# A nanobody against the helical face of FlgN

The surface this nanobody covers on FlgN, a flagellar protein from Geobacter, is mostly helical, with a short loop at one edge. Leucine and methionine side chains form a nonpolar patch, with acidic residues and arginines nearby.

Target sequence: MSMTLGDLLVDAERQSSLLLQEAEKLLRDLDIIADDELAQLLARRQEIVDWFQNFDVRLYDCMDGSPDAQAAVAKFRICQKETMERILEIDAMTVALAKGRLASIGDALAACAKEAKVLSAYGETVGGTRRHRLDSVL

Starting nanobody: QVQLQESGGGLVQAGGSLRLSCAVSGISVSRLASYWYRQAPGKQRELVAIILRRGDTAYADSAKGRFTISRDNTKNTVYLQMDNLKPEDTAVYYCNARDPDDDYWGQGTQVTVSS

Every structure and every effect on binding here is computed, and none is measured. Residues are numbered sequentially along each chain, without an antibody numbering scheme. Each variant is made from, and compared with, the best design so far, called the template.

## CDR2 and CDR3 around the nonpolar patch

Q: Binder Asp56, in CDR2, only grazes target Leu97, Gly100 and Arg101. Would D56Q make the binder better?

A: Probably not; predicted binding looks unchanged, and the template stays. Gln56 rests against target Gly100 and Arg101 and hydrogen-bonds to Ser104, but these contacts bring no evident benefit here.

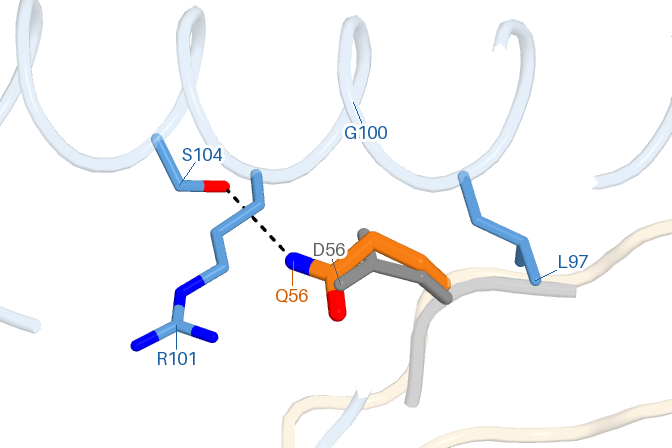
D56Q near target Leu97, Gly100, Arg101 and Ser104, with the old side chain gray, the new one orange and target residues blue. These views use one predicted model apiece and draw its polar contacts as dashes; the text counts only contacts that most of the models share.

Q: Binder Thr57 makes slight contact with target Leu97. Does T57S tend to improve or spoil binding?

A: It seems to do neither in the prediction. Serine keeps the slight contact, and binder Asp56 settles against target Gly100. The threonine methyl group probably contributes little.

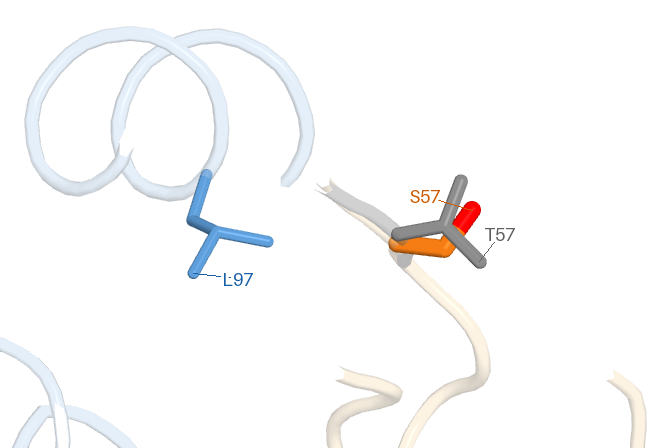
T57S beside target Leu97.

Q: Binder Pro100, in CDR3, lies against Ile32 in the target's loop. If P100E were adopted, would it be worth keeping?

A: Not especially; predicted binding barely changes. Glutamate also lies against target Ile32, which suggests that this contact does not require the proline ring.

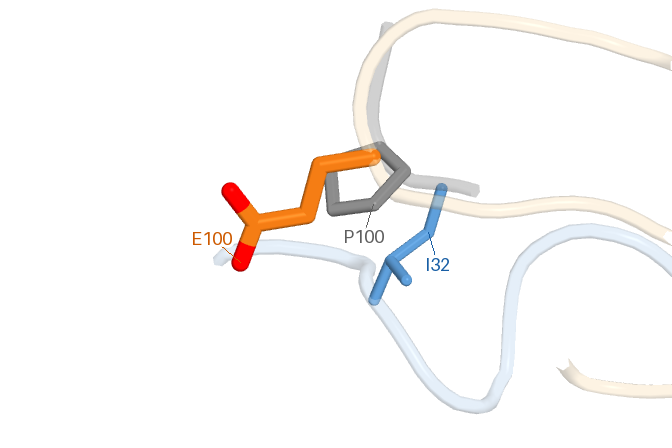
P100E beside target Ile32.

Q: Binder Ala58, in CDR2, sits against target Met93 and Leu97. Would A58L make the binder better?

A: Probably not; it looks far worse, and no reliable bound arrangement is predicted. Leucine suits a nonpolar patch chemically, so the likely problem is a lack of room.

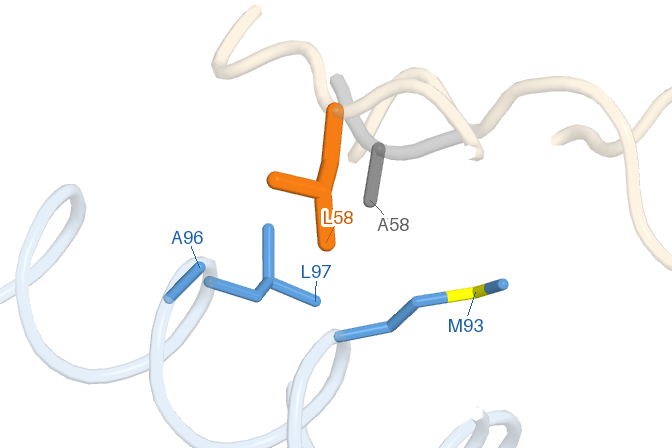
A58L with target Met93, Ala96 and Leu97.

Q: Binder Asp56 skims target Leu97, Gly100 and Arg101, while binder Arg98 forms a salt bridge with target Asp29 and lies near the like-charged Arg28. Do D56I and R98E together tend to improve or spoil binding?

A: They are predicted to spoil it badly, leaving the nanobody's placement uncertain. Reversing the charge at binder position 98 may turn attraction to target Asp29 into repulsion, but neither substitution can be blamed alone.

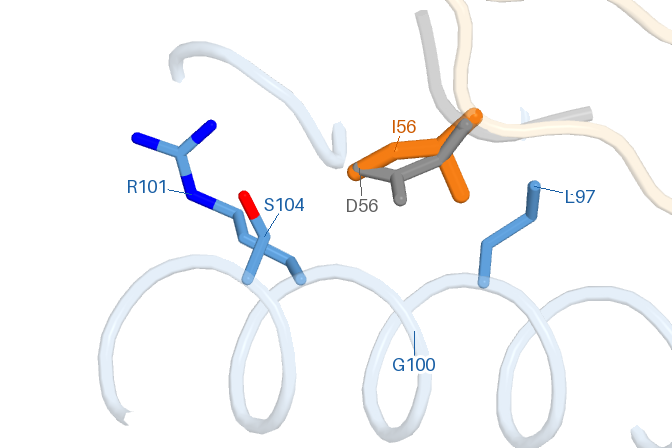
D56I with target Leu97, Gly100, Arg101 and Ser104.

Q: The methyl group of binder Ala58 meets target Met93 and Leu97. Would A58G be worth keeping?

A: Not especially; computed binding hardly moves. Glycine only brushes those residues, so the methyl group appears dispensable.

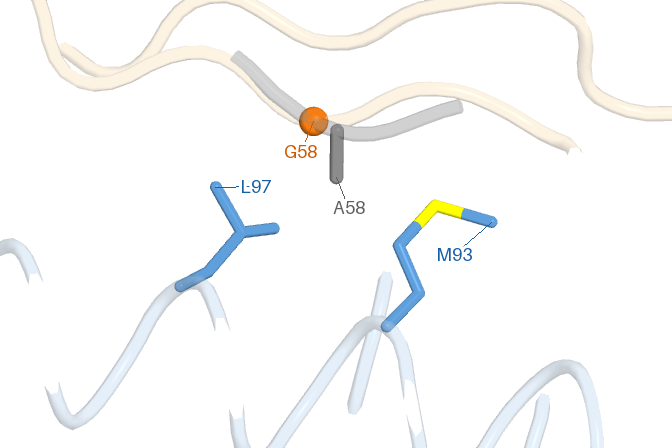
A58G with target Met93 and Leu97.

## CDR1 and CDR2 beside the target's loop

Q: Binder Ala33, in CDR1, is just within reach of target Asp31. Would A33R make the binder better?

A: Probably not; it looks worse, with no dependable complex predicted. Arginine could in principle pair with the aspartate, but may be too bulky here. The starting design remains the template.

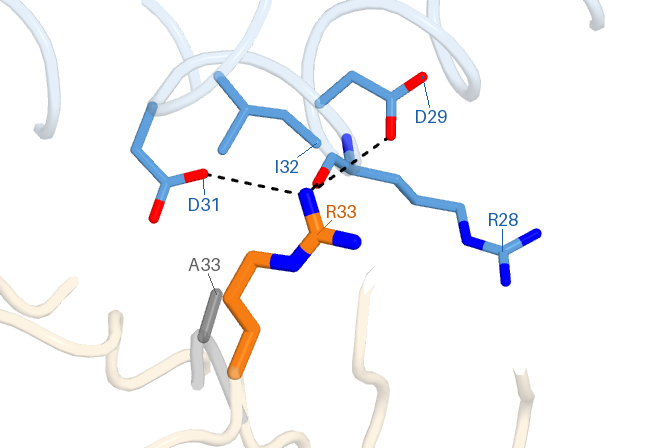
A33R with target Arg28, Asp29, Asp31 and Ile32.

Q: Binder Leu52, in CDR2, rests against target Asp31 and Leu97. Does L52D tend to improve or spoil binding?

A: It is predicted to improve it, and this variant becomes the template. Asp52 gives up the leucine's packing and sits near the like-charged target Asp31, while binder Asp56 gains contact with target Gly100. These contacts do not readily explain the gain.

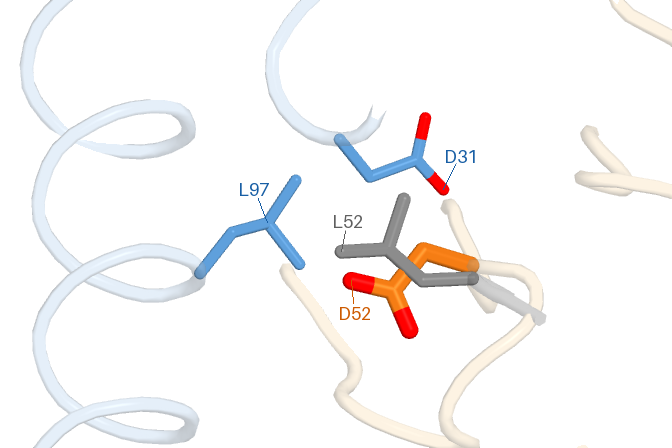
L52D with target Asp31 and Leu97.

Q: Binder Ile50, in CDR2, nestles against target Leu27 and Leu97. If I50Y were adopted, would it be worth keeping?

A: No, predicted binding declines sharply, and no convincing complex emerges. The leucines probably favor a compact aliphatic partner over a large ring with a polar tip.

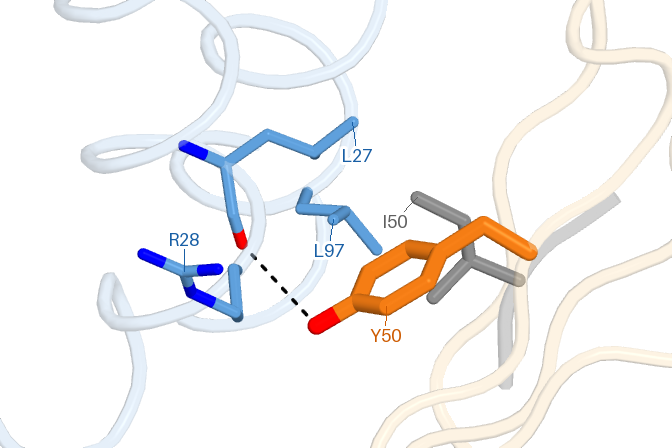
I50Y with target Leu27, Arg28 and Leu97.

Q: Binder Tyr35, in CDR1, hydrogen-bonds to the backbone of target Arg28. Would Y35P make the binder better?

A: Probably, yes; predicted binding improves, and Y35P joins L52D in the template. Proline scarcely reaches target Arg28, but binder Ile50 now packs against that residue and binder Arg53 hydrogen-bonds to its backbone. Binder Asp56 loses its packing with target Gly100. Removing the large ring may let neighboring side chains engage the target more closely.

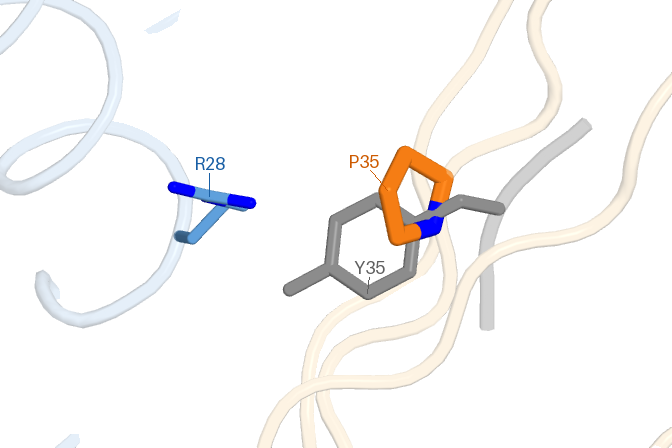
Y35P beside target Arg28.

Q: Binder Ile50 now contacts target Leu27, Arg28 and Leu97. Does I50G tend to improve or spoil binding?

A: It is expected to spoil it severely, and the nanobody cannot be placed with confidence. Glycine presumably leaves a hollow. Together with the tyrosine result, this suggests a need for a medium-sized nonpolar side chain.

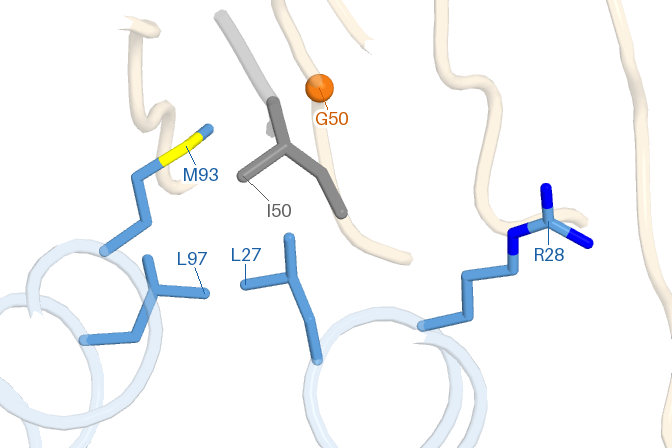
I50G with target Leu27, Arg28, Met93 and Leu97.

Q: Binder Arg53, in CDR2, forms salt bridges with target Asp29 and Asp31 and lies against Asp31 and Ile32. It also hydrogen-bonds to the backbone of target Arg28 and, through its own backbone, to Asp31. Would R53Q be worth keeping?

A: No, predicted binding falls steeply. Glutamine retains only the packing and backbone hydrogen bond with target Asp31, although binder Pro35 gains contact with target Arg28. Losing a positive charge beside the aspartates is a likely cause.

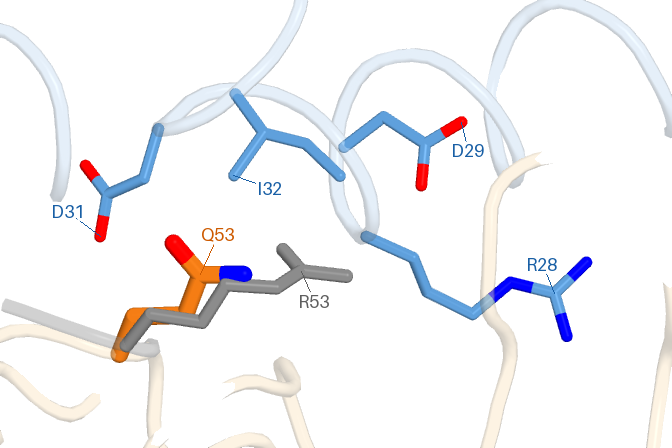
R53Q with target Arg28, Asp29, Asp31 and Ile32.

## CDR2 across helix and loop

Q: Binder Ala58 still sits against target Met93 and Leu97. Would A58I make the binder better?

A: Probably not; predicted binding looks worse. Isoleucine packs against target Met93 but not Leu97, which binder Asp56 now meets. Since glycine is tolerated and leucine is not, this position probably has room only for small residues.

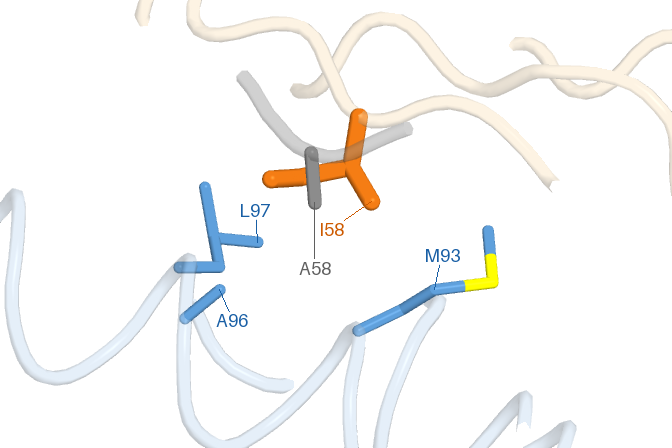
A58I with target Met93, Ala96 and Leu97.

Q: In the template carrying L52D and Y35P, binder Asp56 leans on target Arg101. Does D56Q tend to improve or spoil binding here?

A: It improves it in the prediction and is carried forward. Gln56 lies against target Gly100 as well as Arg101, and binder Ala60 gains contact with target Glu89. The longer, neutral side chain may fit this helix better, but its earlier lack of effect suggests that the benefit depends on the surrounding substitutions.

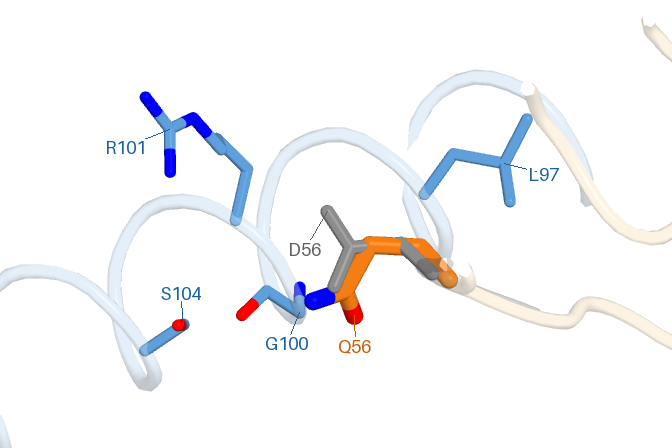
D56Q with target Leu97, Gly100, Arg101 and Ser104.

Q: Binder Arg53 still pairs with target Asp29 and Asp31 and contacts Ile32 and the Arg28 backbone. If R53I were adopted, would it be worth keeping?

A: No, modelled binding declines greatly. Isoleucine keeps just the packing and backbone hydrogen bond with target Asp31. Binder Asn96 gains a hydrogen bond to target Arg28, but binder Gln44 loses its bond to target Arg86, and binder Arg54 and Gln56 lose packing with target Asp31 and Arg101, respectively. Neither a polar nor a nonpolar replacement seems to make up for arginine's charge and reach.

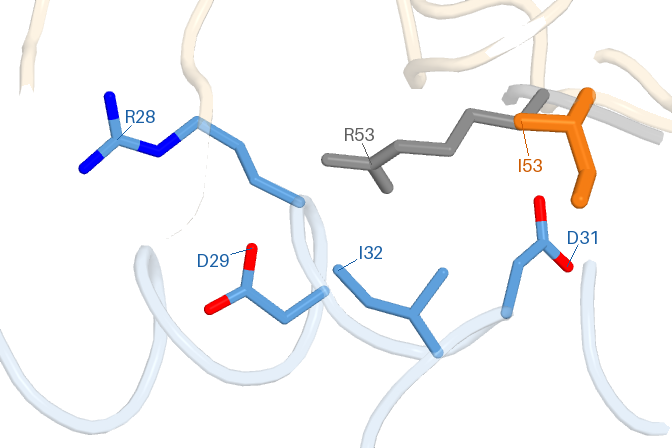
R53I with target Arg28, Asp29, Asp31 and Ile32.

## The CDR3 and CDR1 periphery

Q: Binder Asp99, in CDR3, has no consistent contact with the target. Would D99N make the binder better?

A: Probably not; predicted binding looks unchanged, so the template stays. Asparagine likewise makes no lasting contact, which probably explains the result, although binder Gln56 gains a hydrogen bond to the backbone of target Gly100.

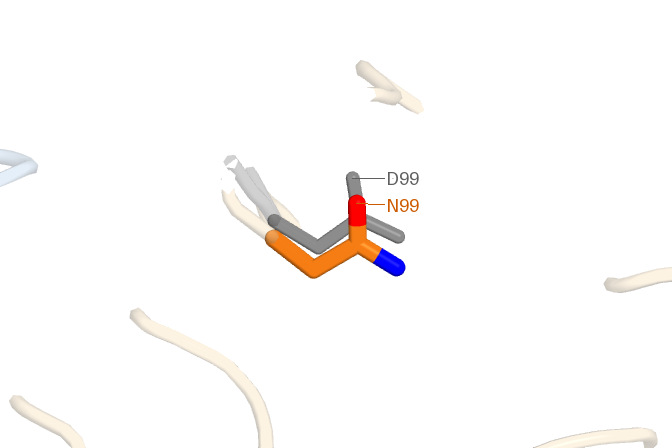
D99N, with no target residue close enough to be drawn.

Q: Binder Ser28, in CDR1, makes no regular contact with the target, and binder Pro100 rests on target Ile32. Do S28T and P100E together tend to improve or spoil binding?

A: They are predicted to improve it, and both are kept. Neither new side chain touches the target consistently. Binder Asn96 gains a hydrogen bond to target Arg28, while binder Asp103 loses its salt bridge to that residue. The contacts offer no clear explanation. P100E alone made little difference on an earlier template, which does not establish which substitution helps here.

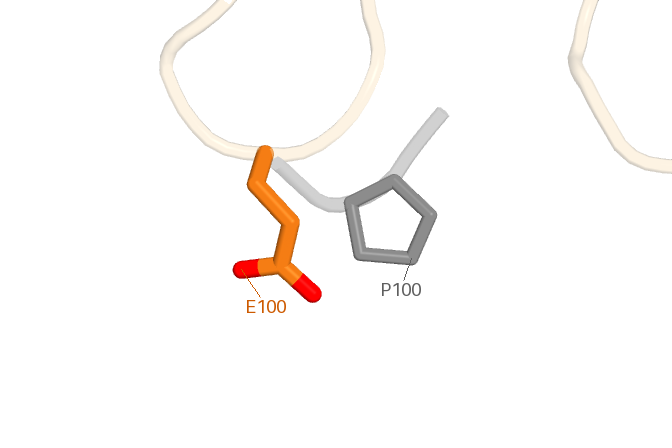
P100E, with the old binder laid onto the new pose and no target residue close enough to be drawn.

## The whole interface

The best design carries S28T, Y35P, L52D, D56Q and P100E. It is predicted to bind far better than the starting nanobody, and its interface is modelled with confidence.

Final sequence: QVQLQESGGGLVQAGGSLRLSCAVSGITVSRLASPWYRQAPGKQRELVAIIDRRGQTAYADSAKGRFTISRDNTKNTVYLQMDNLKPEDTAVYYCNARDEDDDYWGQGTQVTVSS

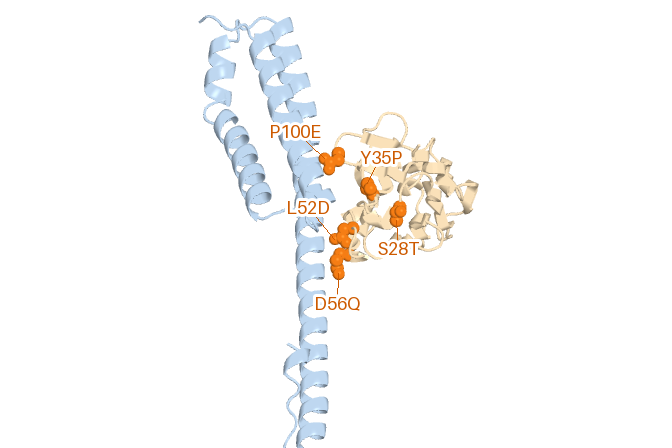
The final complex, with the target pale blue, the binder pale orange and the side chains that differ from the start shown as orange spheres.

The predictions favor an interface carried largely by CDR2. Binder position 53 calls for arginine, whose long, positive side chain reaches target Asp29 and Asp31. Binder position 50 suits a medium-sized aliphatic residue, isoleucine, against target Leu27 and Arg28. Binder position 58 does best as alanine or glycine over target Met93 and Leu97.

Around this core, the predictions favor binder Asp52 and Pro35, possibly for indirect reasons, and Gln56 once those are present. Thr28 and Glu100 are favored as a pair. Binder Tyr37, Gln44, Leu47 and Asp61 contact target Arg28, Arg86, Met93 and Glu89, respectively, but no variant tests their importance.

On the binder, the predictions argue against a neutral residue at 53, a much larger or smaller one at 50, bulk at 58, arginine at 33, and the combination of D56I with R98E.